Scientist: The target is the Halobacterial output domain-containing protein from Mycobacteriales.

Target sequence: MTTQDDWAPDACTLPTSERPLRIAAFSDLFGHVLRWTRSETTRLDLVLPSDIESAARDLAGRESECCSFFTFTFEVADDHLVMHICVPTSQVVVLDAIETRVSS

Starting minibinder: HIDFEAVFDRTAEALSSADARRQARNYRRRVLRQNPERTEESNRSIRRALRHYLRFLLREQGGRNPGLQELLRALQ

A model of the two together, with the target as the first chain:
Amino acid sequence: MTTQDDWAPDACTLPTSERPLRIAAFSDLFGHVLRWTRSETTRLDLVLPSDIESAARDLAGRESECCSFFTFTFEVADDHLVMHICVPTSQVVVLDAIETRVSS
Amino acid sequence: HIDFEAVFDRTAEALSSADARRQARNYRRRVLRQNPERTEESNRSIRRALRHYLRFLLREQGGRNPGLQELLRALQ
């Protein structure tokens, strides 16, 4: 199983001992995804329940510190949250890996 | 005692588009994978997830899907 290890490219500064915990936190968030849409080659949109907004924003903040190529934006609706995950063209494979995790 | 797998399957059957059904079956897989045991805590987590999902789907359809409405009532 090499997909999880390839998910976090060398540009990330996260120590190796913390990578399994971070991958688990992502997996827990993605378990709440109500819908996912690959709206562009460089953009993945996730619909989440509104009651996990704090957890989603905290994860996005930590990911932006480690992997500066992510851009996370959020849209708040009445009873759900839309999380937009954007990457540069050079990092599309990372977004593909995320999409594979959320879609499997 | 709620048969969560039946509720998930009925949810997917109530959707008209193939993409919506595919994503509903994917949601079922993800929720059950994260709650593999039949503990009281897992049952509460699955029930909460299903309520969120059914409310989201109904809102997208303007509240006009009787099958989804009935499933949501059964979870409350």

Colleague: All structures and binding effects here are computed estimates, which only experiments could confirm.

Scientist: The first round is Y27E. The binder's Tyr27, in helix 2, rests against target Val33 and Leu34. Is the substitution predicted to be affinity-enhancing, affinity-reducing or neutral?

Colleague: Strongly affinity-reducing, by prediction, so Tyr27 stays. The variant cannot be placed reliably on the target. A charged carboxylate is probably a poor replacement for an aromatic ring against these hydrophobic residues.

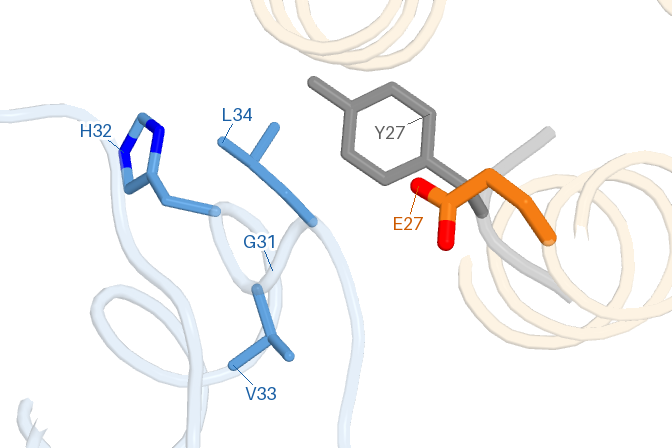
Y27E beside target Val33 and Leu34, with the old side chain gray, the new one orange and target residues blue. Only one of the repeated predictions is pictured each time, with dashes for its possible hydrogen bonds; only those that persist from model to model count as bonds in the text.

Scientist: The binder's Arg29, also in helix 2, only grazes target Ser103 and Ser104. In what direction, if any, does R29E move binding?

Colleague: Predicted binding stays put, and Arg29 is retained. Glu29 just brushes Ser104, so the position seems too peripheral for a charge reversal to matter.

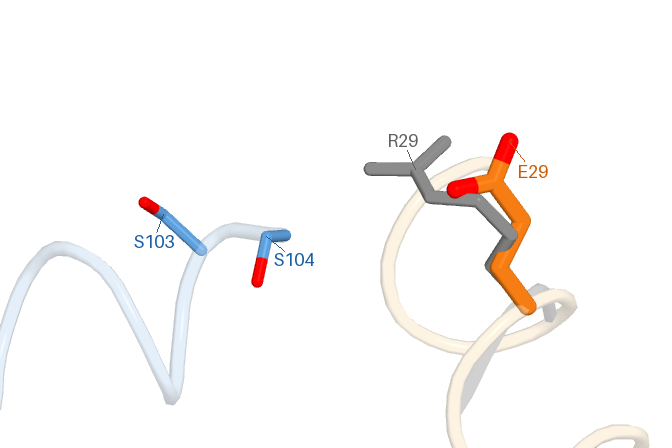
R29E near target Ser103 and Ser104.

Scientist: Next come Q23E and R33K together in helix 2. The binder's Gln23 lies against target Trp36 and hydrogen-bonds to its backbone, while binder Arg33 bonds to the backbone of target Ser104. Does the pair impair binding?

Colleague: No, modelled binding is left intact, though neither substitution is kept. Glu23 trades Trp36 for a salt bridge with target Arg35, Lys33 has no lasting contact, and binder Asn26 stops packing against target Ser103. The salt bridge may offset the losses.

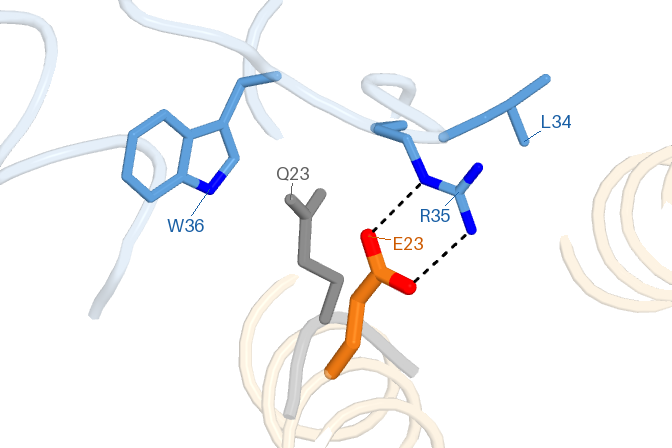
Q23E near target Leu34, Arg35 and Trp36.

Scientist: Y27K replaces the binder's ring on target Val33 and Leu34 with lysine. Is weaker binding expected than for the best design so far?

Colleague: Yes, weaker binding is predicted, and tyrosine stays. Lys27 hydrogen-bonds to the target backbone at Gly31 and Val33, but the ring's packing is gone, as is that of binder Arg30 against Val33. Polar bonds apparently cannot replace hydrophobic cover here.

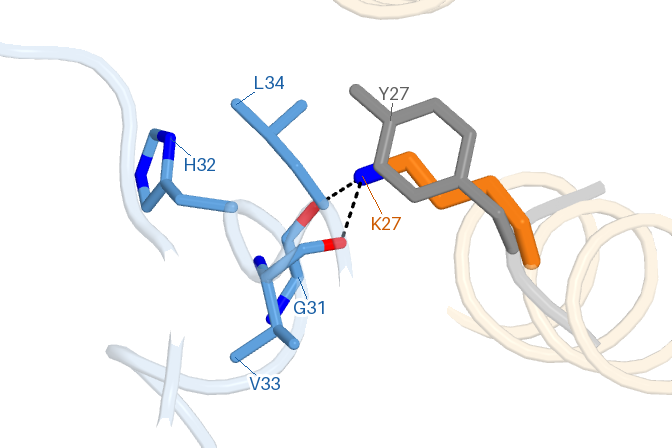
Y27K beside target Gly31, Val33 and Leu34.

Scientist: The binder's Gln34, in helix 2, hydrogen-bonds to the backbone of target Ser27. True or false: Q34R would impair recognition of the target.

Colleague: False; predicted recognition improves greatly, making this the best design so far. Arg34 lies against target Gly31 and bonds to its backbone. Glycine leaves the main chain accessible, and arginine's reach and positive charge may suit a carbonyl near the end of that target helix.

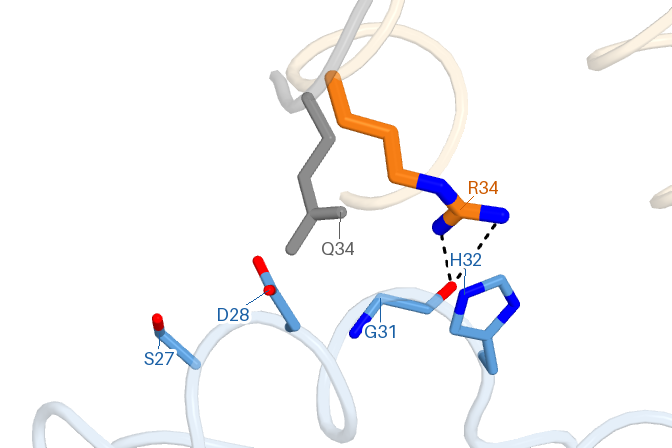
Q34R near target Ser27, Asp28, Gly31 and His32.

Scientist: With Arg34 carried forward, consider A20W. The binder's Ala20, in helix 2, hardly reaches target Arg35. In short, what is the expected effect?

Colleague: Essentially none is expected, so Ala20 remains. Trp20 and binder Gln23 both lean on Arg35, and binder Asp19 forms a salt bridge with it. However, the bridges from binder Glu60 to Arg35 and binder Arg48 to target Asp51 disappear. Gains and losses plausibly cancel.

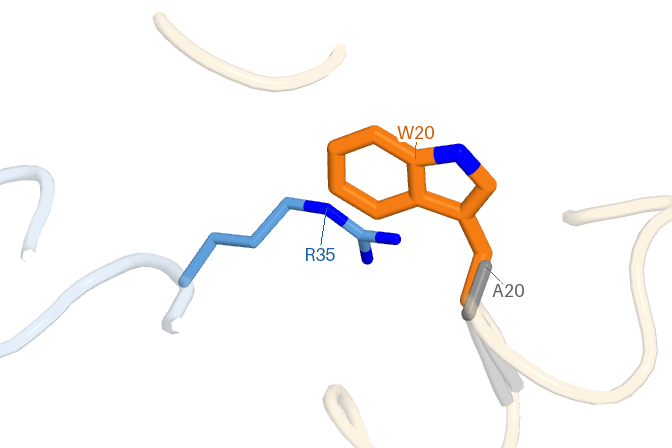
A20W beside target Arg35.

Scientist: R34L changes the binder arginine that touches target Gly31 and bonds to its backbone. How would you categorise its computed effect on affinity?

Colleague: As a large predicted reduction, so Arg34 stays. The leucine still sits against Gly31 but cannot hydrogen-bond through its side chain. In this design, nonpolar contact alone seems a poor match for that exposed backbone.

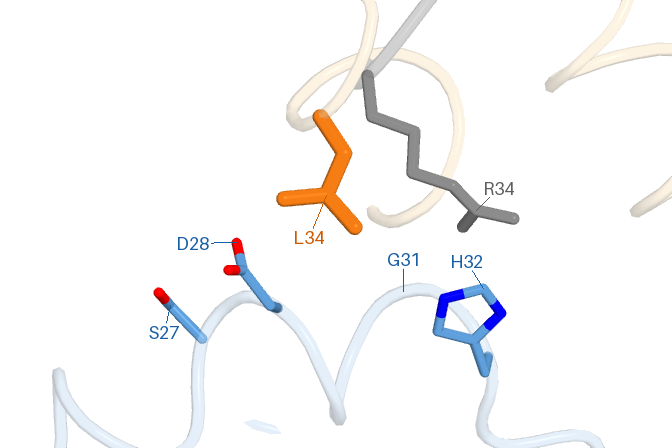
R34L near target Gly31 and His32.

Scientist: Q23A shortens the binder glutamine that meets target Trp36 and bonds to its backbone. Which way, if any, does binding move?

Colleague: Downward in the prediction, and Gln23 is retained. Ala23 makes no persistent contact. Binder Arg34 gains packing and a hydrogen bond with target His32, and binder Arg59 bonds to target His80, but these apparently fall short. Unlike glutamate earlier, alanine offers no salt bridge in exchange for leaving Trp36.

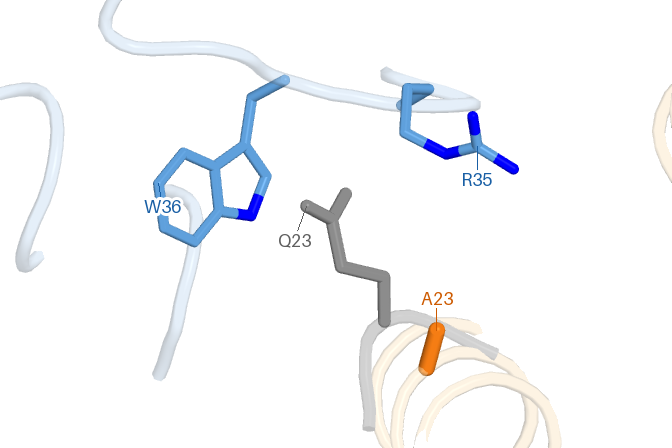
Q23A near target Arg35 and Trp36.

Scientist: Y27K comes up again, now with Arg34 in the binder, replacing the ring that covers target Val33 and Leu34. Does it impair binding here?

Colleague: Yes, computed binding is severely impaired, so Tyr27 stays. Lys27 again bonds to the backbone of target Gly31 and Val33, and this time binder His52 loses its hydrogen bond to target Asp51. With either charge faring poorly at position 27, the ring's packing is probably what counts.

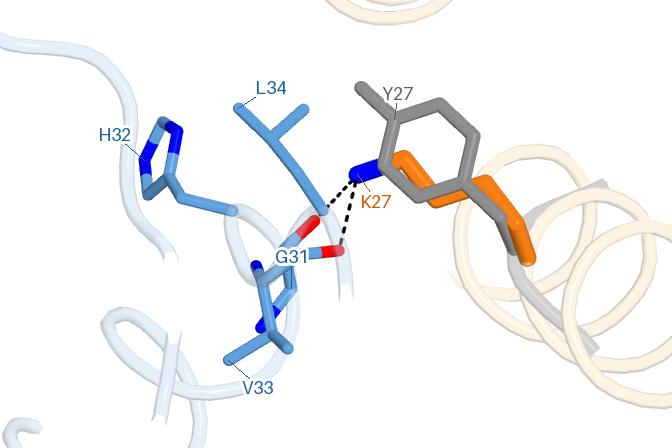
Y27K near target Gly31, His32, Val33 and Leu34.

Scientist: In helix 3, the binder's Arg59 forms a salt bridge with target Asp79. Is the R59A variant expected to bind less well than the best design so far?

Colleague: No, better binding is predicted, and Ala59 is carried forward. It only skims target His80, while binder Arg55 now settles against Asp79. Removing a long, charged side chain may relieve crowding or repulsion with Arg55, one helical turn away. Exposed salt bridges often contribute little, because water competes for both partners.

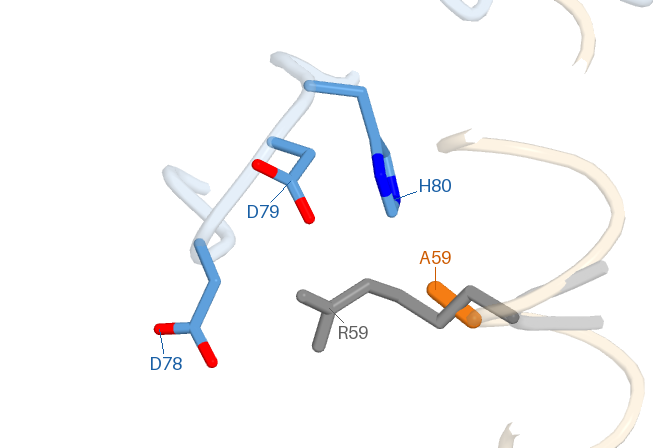
R59A near target Asp78, Asp79 and His80.

Scientist: This round combines N26L and Y53L. The binder's Asn26, in helix 2, touches target Trp36 and Ser103 and bonds to the Ser103 backbone. Its Tyr53, in helix 3, rests on target Leu34. Is it true that the pair would impair recognition?

Colleague: Not true; modelled recognition improves, and both join the best design so far. Leu26 gives up the hydrogen bond but fits against target Trp36, Ser103 and Ser104, while Leu53 keeps the Leu34 contact. Binder Tyr27 now also reaches target His32. Binder Arg30 takes over packing against target Gly31 from binder Arg34, and swaps a backbone bond at target Val33 for one at Arg101. Leucine may suit the tryptophan ring better than an amide does, but neither substitution can be credited alone.

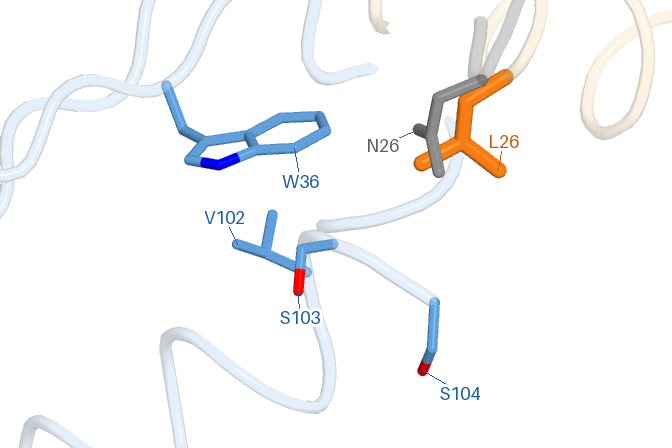
N26L beside target Trp36, Ser103 and Ser104.

Scientist: The binder's Arg10, in helix 1, has no stable contact with the target. Briefly, what is expected of R10Q?

Colleague: No real effect on binding is expected, and Arg10 remains. Gln10 does not engage the target either, presumably because it lies away from the interface.

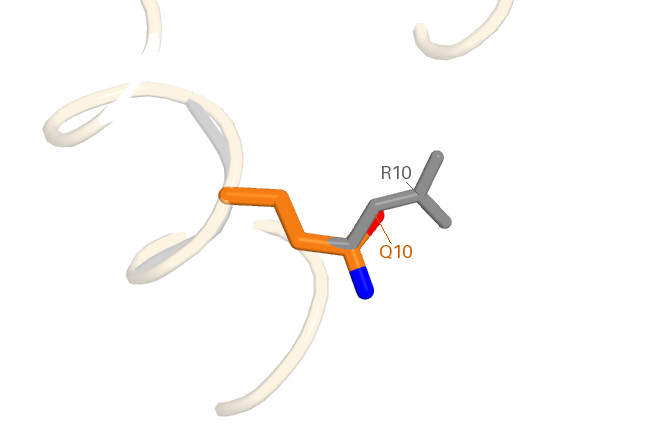
R10Q, with no target residue close enough to be drawn.

Scientist: Now Q23E comes with R30M, both in helix 2. The binder's Gln23 holds target Trp36. Its Arg30 bonds to the backbone of target Phe30, Arg101 and Val102 and lies against Phe30 and Gly31. Is the pair enhancing, reducing or neutral?

Colleague: It sharply reduces predicted affinity and is dropped. No dependable bound arrangement emerges, so new contacts cannot be described. Methionine lacks the guanidinium group that links those separate stretches of target backbone. Since Q23E is tolerated alongside R33K, R30M is the likelier cause, although it is not tested alone.

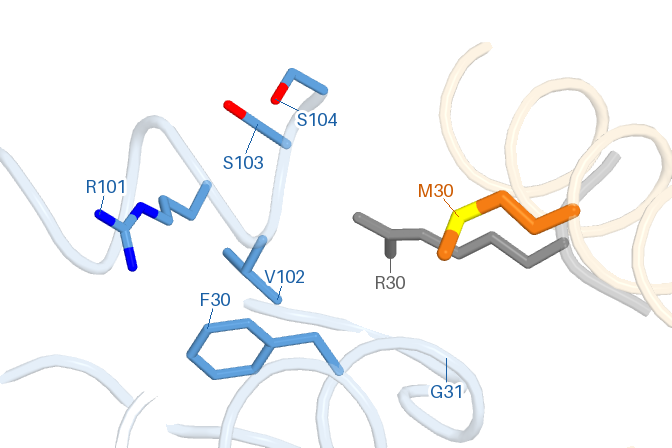
R30M, with the variant laid onto the earlier design's pose, near target Phe30, Gly31, Arg101 and Val102.

Scientist: The binder's Arg34 now hydrogen-bonds to target His32 and the Gly31 backbone. In what direction, if any, does R34S move binding?

Colleague: In neither; computed binding holds about level, and Arg34 stays. Ser34 makes no sustained contact, so the contacts do not readily explain this, given the large effects of Q34R and R34L. Perhaps position 34 matters less now that binder Arg30 covers Gly31, or a small polar residue is easier to accommodate than leucine.

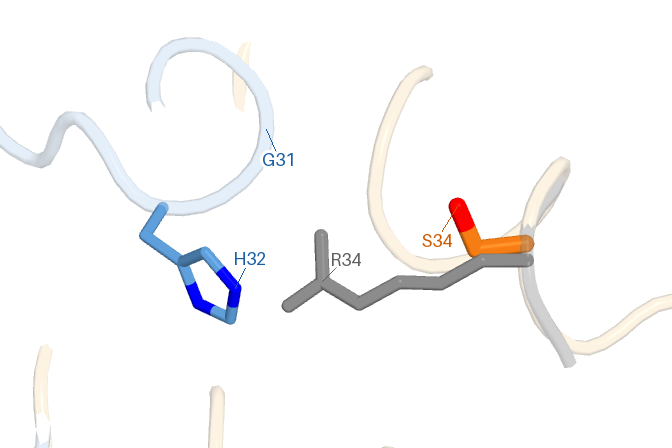
R34S near target Gly31 and His32.

Scientist: In helix 3, the binder's Leu53 contacts target Leu34, and its Ala59 just skims target His80. Do L53I and A59V together impair binding?

Colleague: No, predicted binding is preserved, but the pair is not adopted. Ile53 still meets Leu34, and Val59 scarcely reaches His80. These modest aliphatic changes seem to present much the same surface.

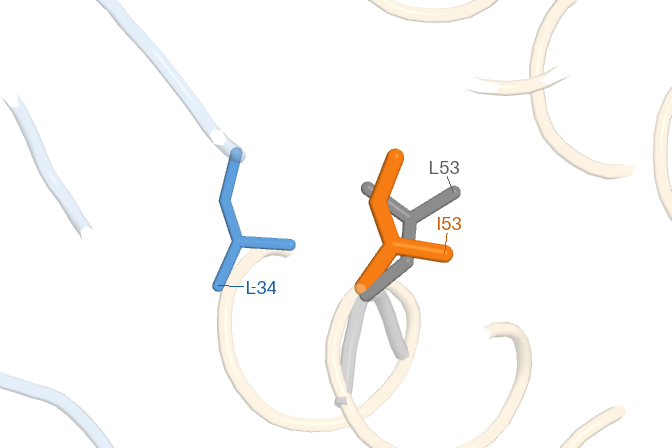
L53I beside target Leu34.

Scientist: L53V and A59S alter those same binder positions, next to target Leu34 and His80 respectively. Is weaker binding predicted?

Colleague: No, comparable binding is expected; Leu53 and Ala59 remain. Val53 maintains the Leu34 contact, and Ser59 stays at the fringe of His80. Position 53 appears to accept several hydrophobic shapes, and position 59 several small residues.

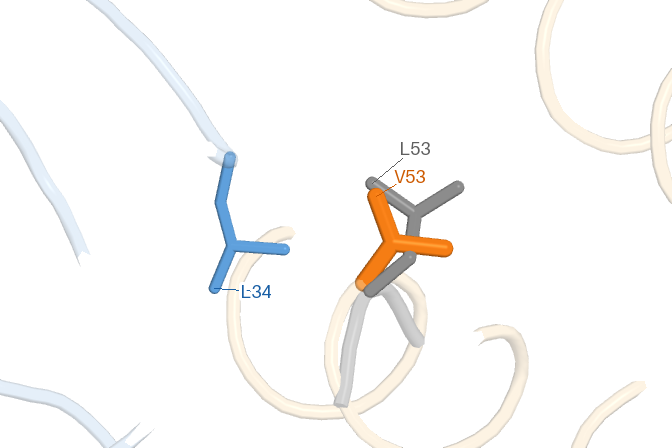
L53V beside target Leu34.

Scientist: The binder's His52, in helix 3, sits against target Leu34 and Pro49 and hydrogen-bonds to Asp51. Suppose I say H52F would impair recognition. True?

Colleague: Not true; modelled recognition stays steady, and His52 is retained. Phe52 loses the hydrogen bond but touches target Leu34, Pro49, Asp51 and Asp79, and binder Arg48 gains contact with Asp51. Broader packing may make up for the lost bond.

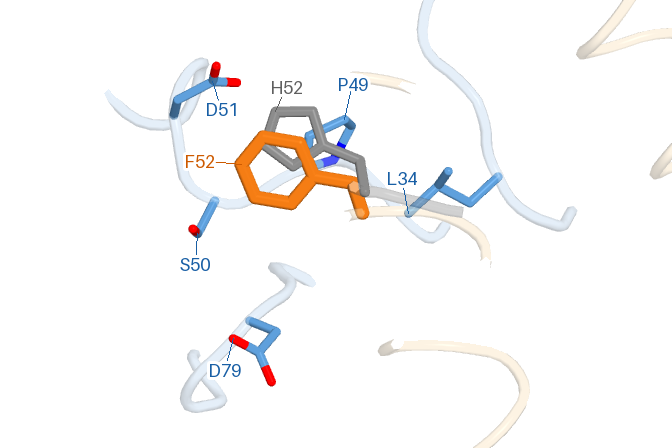
H52F near target Leu34, Pro49, Asp51 and Asp79.

Scientist: Which design comes out best overall?

Colleague: The one carrying N26L, Q34R, Y53L and R59A. It is predicted to bind far better than the start, with a confidently modelled interface.

Its sequence: HIDFEAVFDRTAEALSSADARRQARLYRRRVLRRNPERTEESNRSIRRALRHLLRFLLAEQGGRNPGLQELLRALQ

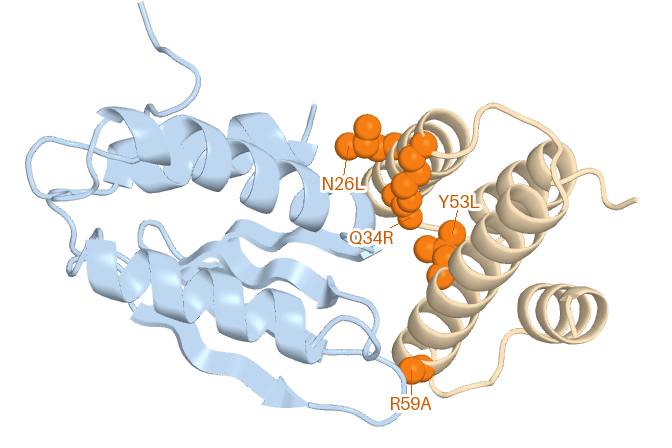
The whole final complex, with the target pale blue, the binder pale orange and side chains that differ from the start as orange spheres.

Scientist: What does this target want from a binder?

Colleague: The predictions favor hydrophobic cover over target Val33, Leu34 and Trp36, bordered by hydrogen bonds to the target backbone. On binder helix 2, that means an aromatic Tyr27, with Gln23 bonding to the Trp36 backbone and probably Leu26 beside that tryptophan. Arg30 appears central, linking target Phe30 to Arg101 and Val102. Arginine is favored over glutamine or leucine at binder position 34, although serine does about as well in the final design.

On helix 3, they favor a ring at position 52, either histidine or phenylalanine, a hydrophobic residue at 53 against target Leu34, and a small residue at 59. Binder Phe56 lies across target Leu34, Arg35, Val47 and His80, and binder Glu60 pairs with Arg35, but no round tests either position.

The predictions argue against a charge at binder position 27, alanine at 23, leucine at 34, arginine at 59 and, probably, removing Arg30. The substitutions at peripheral positions 10, 20 and 29 bring no predicted gain.